Mutational analysis of an antibody Fv against an NPC2-like protein

The target is NPC intracellular cholesterol transporter 2-like, from Bolinopsis microptera.

Target sequence (residues cited without a prefix): MVSPRTFLFLFFSLCVCYGVDLAHKDCGSTGEVIKVFSEDCADPVCKAKKGHSYQIQMEFKPAGQVTTLKALLYGVISGIPIPFPLPQPDGCVACGNVCPISAATDSTYSAALKVESAYPAIKIVSRWILQDQDSVKVICIEIPVVIIS

Starting Fv (heavy chain H: and light chain L:, each numbered sequentially): VH: EVQLQESGPSLVKPSQTLSLTCSVTGDSITSDVWSWIRKFPGNKLEYMGYIFYAGFTYYHPSLKSRISITRDTSKNQYYLQLNSVTTEDTATYYCARGDMAYWGQGTSVTVSS VL: DIVLTQSPATLSVTPGDSVSLSCRASQSIHTYLHWYQQKSHESPRLLIKYANKRASGIPSRFSGSGSGTDFTLSINSVETEDFGMYFCQQSEEEHITFGGGTKLEIK

Modelled complex:
């Protein structure tokens, strides 16, 4: 029996090679951020419509060995970082990664985010964190997003 | 102009539940993050928690077992409930909008026999 | 918890003096540091957001600086209405914390 989540993940979670480079800022990455992009955005500051899904992809190199990798997403709304669930928070299985990941190995994390109709139409900063087994922030980046109706 | 106003009892007995209301005018509580903060005697501020439009809440870990933040969007109000209070809960309680540019006047609550 | 340590605890000055208040974080909070003023019998008033951006309506004599763990609120030419408590607050994580405060008082 194929799980609906498993089917959706395999069908919609394939990592891509192209998209619009997204504006972003570092917030404490210990690894190297290579690029951050989306095939679903038209501009470097993504205008995300309610009811639509947006794939965000980041490519990186960890500074040391990573045996577990947990992805976290926060929406920074009016200065408060609010956690949002990710459909695949395990970075060891995303985009063909296999843990342990050796230092300096080209690695990818991607997530498709649904903009719920209940979200307010506001400008937010999305804060993306990939944590290793020691809760070290391998990646910490902030990506501005404008949620529109 | 956004305005927030706290209301509720100024005196609560130990072991009882403290219930406070924040009434908001000039903005809809459906569009932002809405917070409760308290100031203890001695000027120590503690962030108690928030409620976000979709019903997401956050609570200070030391309060997690006793606190509830709820809202009524039809009245444009949100609420603080703190169960099993002790004298250590004596404080001035404030409501604030998430960017904390707008605060209520504060309401002084004493927990005493 | 991210601990914010403010110093000095009390700063006594004469109107017209220029002063600096310190806030030090127990770990990097990048620029997610905010400053508030609270006068007696009033609610806190947001002064500076994101380390160095004045909030709407705040006089230009208030400025903020710093990043990482060390932050400063500067008041150029203190006015009589500036006396009161000053608090820093971090928003690096949803577990928001405040500093212990600095009392600015007339000498």

All structures and binding outcomes described here are computational predictions rather than measurements.

1. The first variant mutates H:phenylalanine 52 to isoleucine, L:tyrosine 32 to proline and L:serine 91 to aspartate. Predicted binding is greatly reduced, and the starting Fv remains the working design. Originally, H:Phe52 lies against Ile77, Ile82 and Pro120, L:Tyr32 contacts Arg127 and hydrogen-bonds to Glu142, and L:Ser91 bonds to the Gly79 backbone. The variant cannot be placed reliably on the target, perhaps because two aromatic contacts are removed at once.

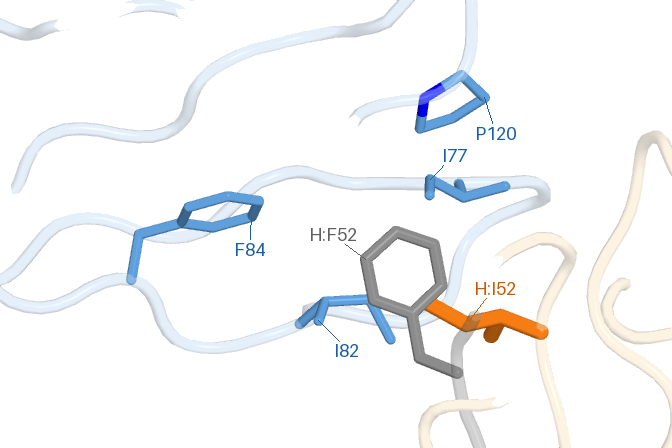
H:phenylalanine 52 to isoleucine near Ile77, Ile82 and Pro120, with the old side chain gray, the new one orange and target residues blue. Dashes in these pictures mark polar contacts in a single prediction; a bond that most other predictions lack is treated as absent in the text.

2. Mutating L:serine 28 to arginine, L:serine 91 to leucine and L:isoleucine 96 to leucine is expected to enhance affinity greatly, and this variant becomes the working design. In CDR-L3, L:Leu91 replaces the hydrogen bond to Gly79 with packing, while L:Leu96 preserves the contact with Ile80. Position 28 makes no consistent contact in either form. Nonpolar cover may suit this glycine and isoleucine, and the gain comes even though H:Asp99 loses its backbone hydrogen bond to Ser78.

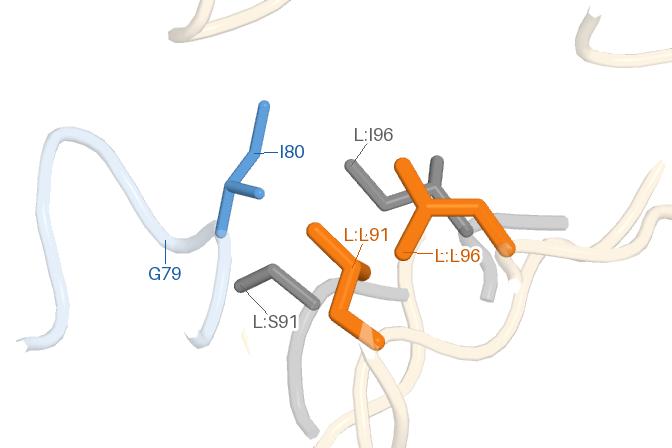
L:serine 91 to leucine and L:isoleucine 96 to leucine, beside Gly79 and Ile80.

3. With H:aspartate 99 to leucine and L:tyrosine 50 to glutamine, predicted binding is sharply reduced, and no dependable complex emerges. The original residues only graze Ser78 and Gly79, respectively, so their contacts do not explain the loss.

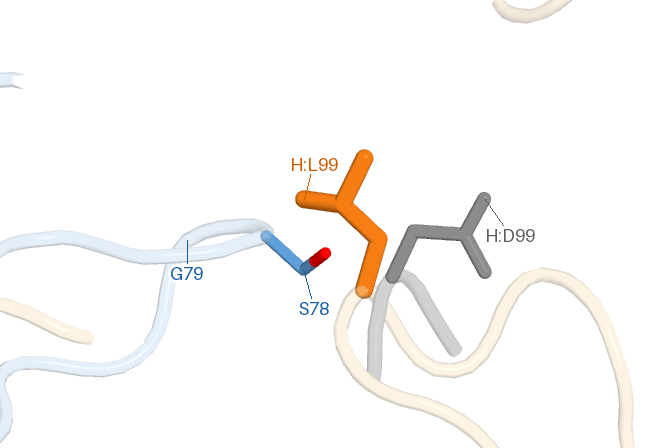
H:aspartate 99 to leucine, near Ser78 and Gly79.

4. The next variant combines H:glycine 98 to asparagine, L:histidine 30 to tyrosine and L:glutamate 92 to tyrosine. It is expected to reduce affinity substantially, and its placement is uncertain. In the working design, H:Gly98 brushes Ser78 and Ile80, L:His30 rests on Cys27, and L:Glu92 forms a salt bridge with Lys137. Tyrosine cannot supply that charge, and the added bulk may also crowd the interface.

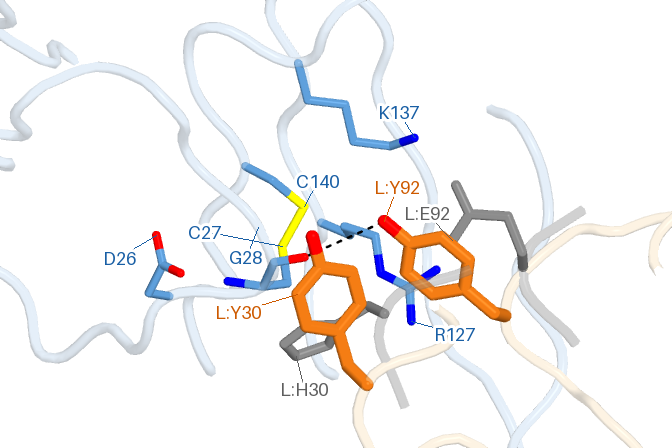
L:glutamate 92 to tyrosine and L:histidine 30 to tyrosine, near Cys27, Arg127 and Lys137.

5. After mutation of H:phenylalanine 52 to arginine and L:glutamate 92 to aspartate, predicted binding is improved, and both mutations enter the working design. The shorter L:Asp92 keeps the salt bridge to Lys137. H:Arg52 retains Ile82 but gives up Ile77, which H:Tyr53 now contacts, and H:Tyr50 loses Ile80. These exchanges offer no clear reason for the gain.

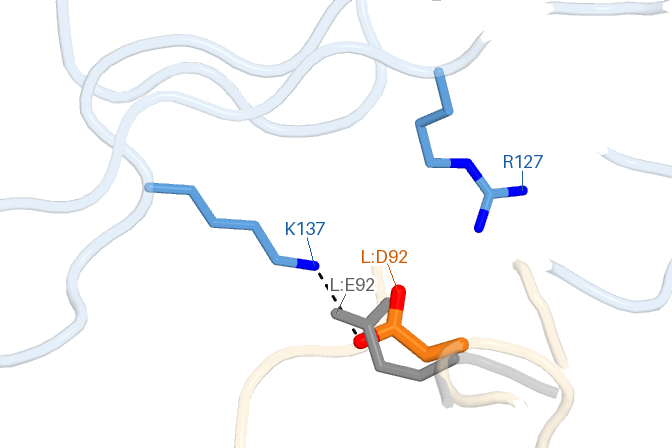
L:glutamate 92 to aspartate, with Arg127 and Lys137.

6. Pairing H:aspartate 32 to serine with L:histidine 30 to isoleucine leaves predicted binding much reduced. H:Ser32 still hydrogen-bonds to Ser78, and L:Ile30 keeps Cys27 while also reaching Lys137, although L:Tyr32 loses its contact with Cys27. A nonpolar group beside the charged lysine could be unfavorable, but the largely preserved contacts leave the size of the loss unexplained.

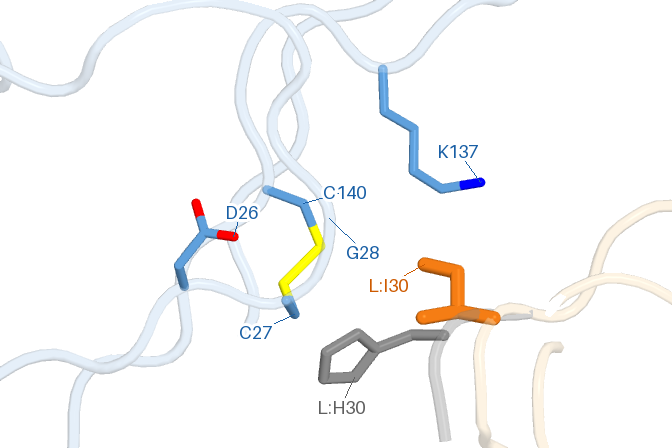
L:histidine 30 to isoleucine, near Cys27 and Lys137.

7. This variant carries H:tyrosine 50 to phenylalanine, L:aspartate 92 to asparagine and L:glutamate 94 to aspartate. Predicted binding is again greatly reduced. H:Phe50 adds Ile80 to the existing Ile82 contact, and L:Asp94 stays against Pro83. L:Asn92 gains a backbone bond to Arg127 but offers Lys137 a neutral hydrogen bond in place of the salt bridge. The missing charge is a plausible cause, though it is not tested alone.

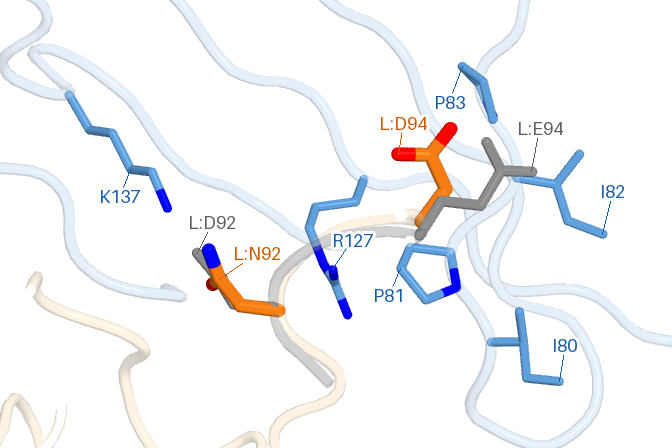
L:aspartate 92 to asparagine and L:glutamate 94 to aspartate, near Pro83, Arg127 and Lys137.

8. Together, H:methionine 100 to phenylalanine, L:histidine 30 to serine and L:leucine 91 to serine are expected to reduce affinity. Position 100, in CDR-H3, has no lasting target contact before or after. L:Ser30 exchanges packing on Cys27 for a hydrogen bond to its backbone, and L:Ser91 only skims Gly79, where leucine sat more firmly. The smaller side chains may fill the interface less well, and the return of the H:Asp99 bond to Ser78 does not compensate.

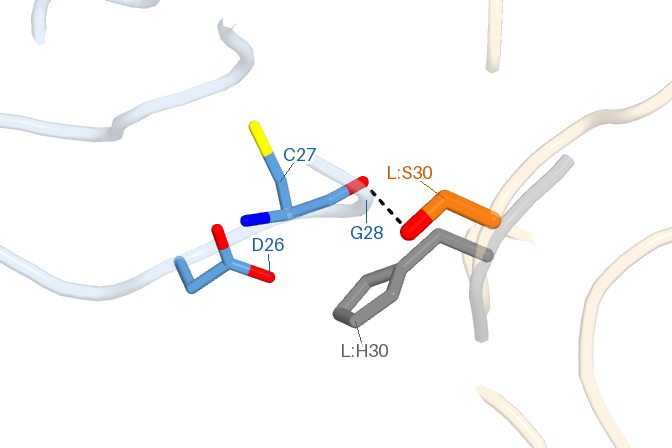
L:histidine 30 to serine, beside Asp26, Cys27 and Gly28.

9. When L:histidine 30 to serine accompanies L:tyrosine 32 to leucine and L:aspartate 92 to tyrosine, predicted binding is severely reduced. No reliable binding arrangement is found. The variant removes both the ring that lay against Cys27, Arg127 and Glu142 and the acid that paired with Lys137, and either loss could contribute.

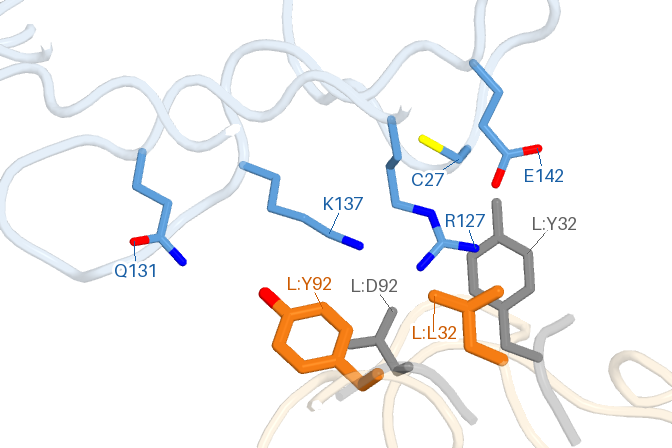
L:tyrosine 32 to leucine and L:aspartate 92 to tyrosine, near Arg127, Lys137 and Glu142.

10. Reverting H:arginine 52 to phenylalanine, alongside L:tyrosine 32 to phenylalanine and L:glutamate 93 to leucine, is expected to enhance affinity. All three mutations pass into the working design. H:Phe52 regains Ile77, while L:Phe32 keeps Cys27 and Arg127 but loses Glu142, suggesting that the ring matters more than the hydroxyl. Whereas L:Glu93 merely brushed Pro81, L:Leu93 packs against Tyr74, a suitable partner for a nonpolar side chain. L:Glu94 also gains a hydrogen bond to Tyr74, and L:Asp92 a backbone bond to Arg127.

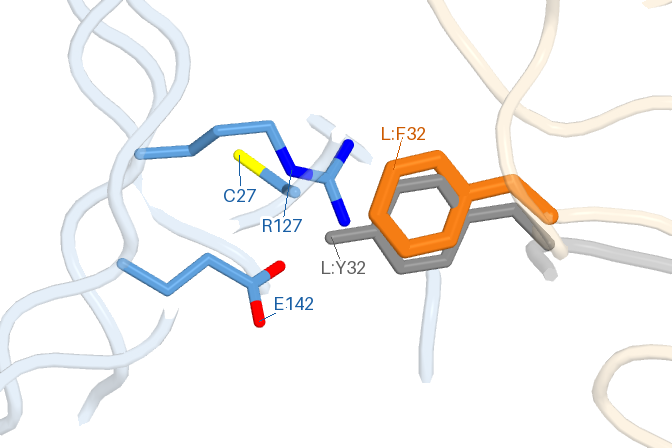
L:tyrosine 32 to phenylalanine, with Cys27, Arg127 and Glu142.

11. For the combination of H:tyrosine 53 to arginine, H:phenylalanine 56 to proline and L:leucine 93 to tyrosine, predicted binding is reduced. H:Arg53 keeps Pro120 and adds a hydrogen bond to the Ala118 backbone, while H:Pro56 makes slight new contact with Ile82. L:Tyr93 abandons Tyr74 to bond with Gln131. The new polar contacts may not repay the lost packing, and proline may also constrain CDR-H2.

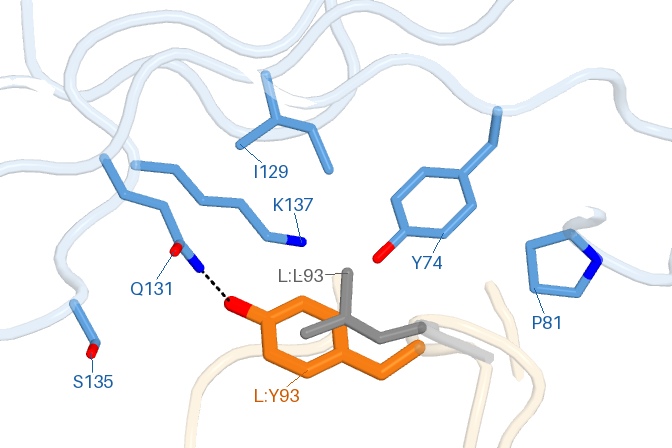
L:leucine 93 to tyrosine, near Tyr74 and Gln131.

12. Introducing H:aspartate 32 to asparagine, H:tyrosine 53 to phenylalanine and L:leucine 91 to valine is expected to reduce affinity. H:Asn32 preserves the bond to Ser78, and H:Phe53 extends from Pro120 to Ile77 and Ile122. L:Val91 makes a backbone bond to Arg127, where leucine lightly touched that residue and Gly79 to Pro81. Since contacts are mostly gained, they do not account for the result, though the lost charge or the shorter side chain at position 91 might.

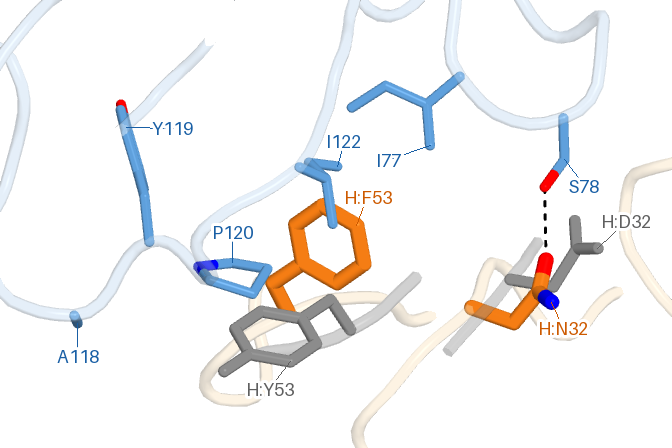
H:tyrosine 53 to phenylalanine and H:aspartate 32 to asparagine, near Ile77, Ser78, Pro120 and Ile122.

13. The mutations H:tyrosine 50 to glutamine, L:phenylalanine 32 to tyrosine and L:tyrosine 50 to glutamate yield reduced predicted binding. L:Tyr32 restores the bond to Glu142, and L:Glu50 loses the faint contacts with Ser78 and Gly79. H:Gln50 hardly reaches Ile80 and Ile82, which tyrosine covered, while H:Val33 loses Ile80 and H:Phe52 loses Ile77. Poorer coverage of these isoleucines is a likely cause, despite new contacts by H:Tyr53 and H:Phe56.

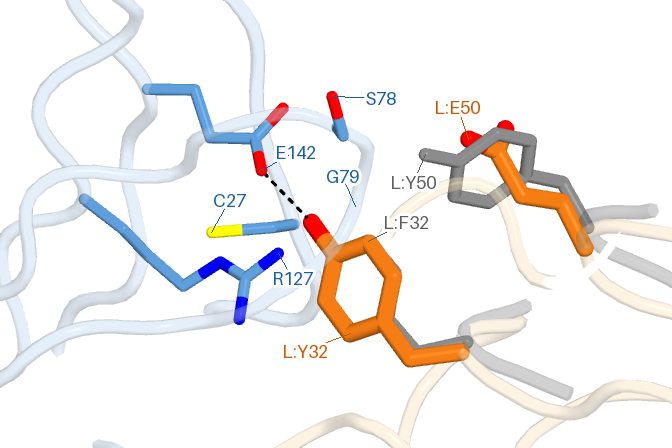
L:phenylalanine 32 to tyrosine and L:tyrosine 50 to glutamate, near Ser78, Gly79, Arg127 and Glu142.

14. With L:tyrosine 50 to isoleucine and L:leucine 93 to methionine, predicted binding is essentially unchanged, and the working design is retained. L:Ile50 gives up marginal contacts with Ser78 and Gly79, and L:Met93 packs against Tyr74 as leucine did. A similarly sized nonpolar side chain appears to serve equally well there.

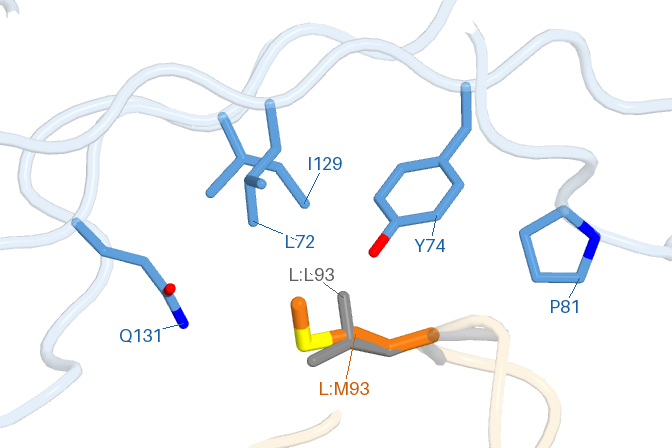
L:leucine 93 to methionine, near Tyr74 and Pro81.

The best design overall is variant 10, whose modelled interface is confident and whose predicted binding is greatly improved over the start. Its heavy chain is the original one, and its light chain carries L:Arg28, L:Phe32, L:Leu91, L:Asp92, L:Leu93 and L:Leu96.

Final sequence: VH: EVQLQESGPSLVKPSQTLSLTCSVTGDSITSDVWSWIRKFPGNKLEYMGYIFYAGFTYYHPSLKSRISITRDTSKNQYYLQLNSVTTEDTATYYCARGDMAYWGQGTSVTVSS VL: DIVLTQSPATLSVTPGDSVSLSCRASQRIHTFLHWYQQKSHESPRLLIKYANKRASGIPSRFSGSGSGTDFTLSINSVETEDFGMYFCQQLDLEHLTFGGGTKLEIK

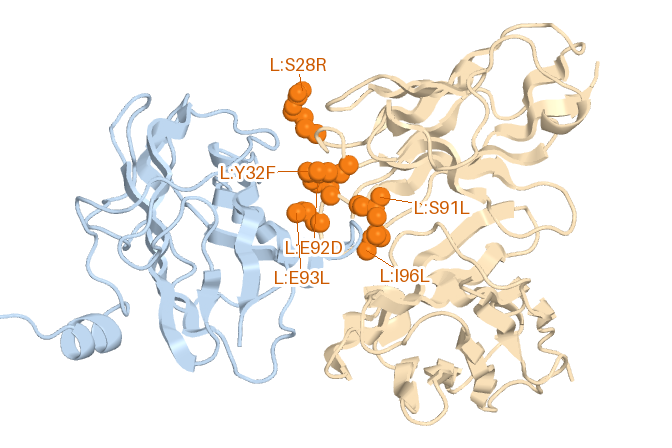
The final complex, with the target pale blue, the binder pale orange and side chains that differ from the start as orange spheres.

Because every variant combines mutations, preferences at single positions remain inferences. The predictions favor hydrophobic cover of Ile77, Ile80 and Ile82 by H:Val33, H:Tyr50 and H:Phe52, although arginine is also accommodated at position 52. Nearby, they favor H:Tyr53 against Pro120 and H:Asp32 bonded to Ser78. In the light chain, they favor L:His30 against Cys27, an aromatic residue at position 32 against Arg127, leucine at 91 near Gly79, and an acid at 92 for Lys137. Tyr74 is best met by leucine or methionine at 93, together with L:Glu94, which also contacts Pro83.

The changes to avoid, on these predictions, are neutralizing light-chain position 92 or H:Asp32, removing the ring at light-chain position 32 or heavy-chain position 50, replacing L:His30 or H:Asp99, and shortening L:Leu91. Extra hydrogen bonds are a poor guide, since several variants gain them while predicted binding falls.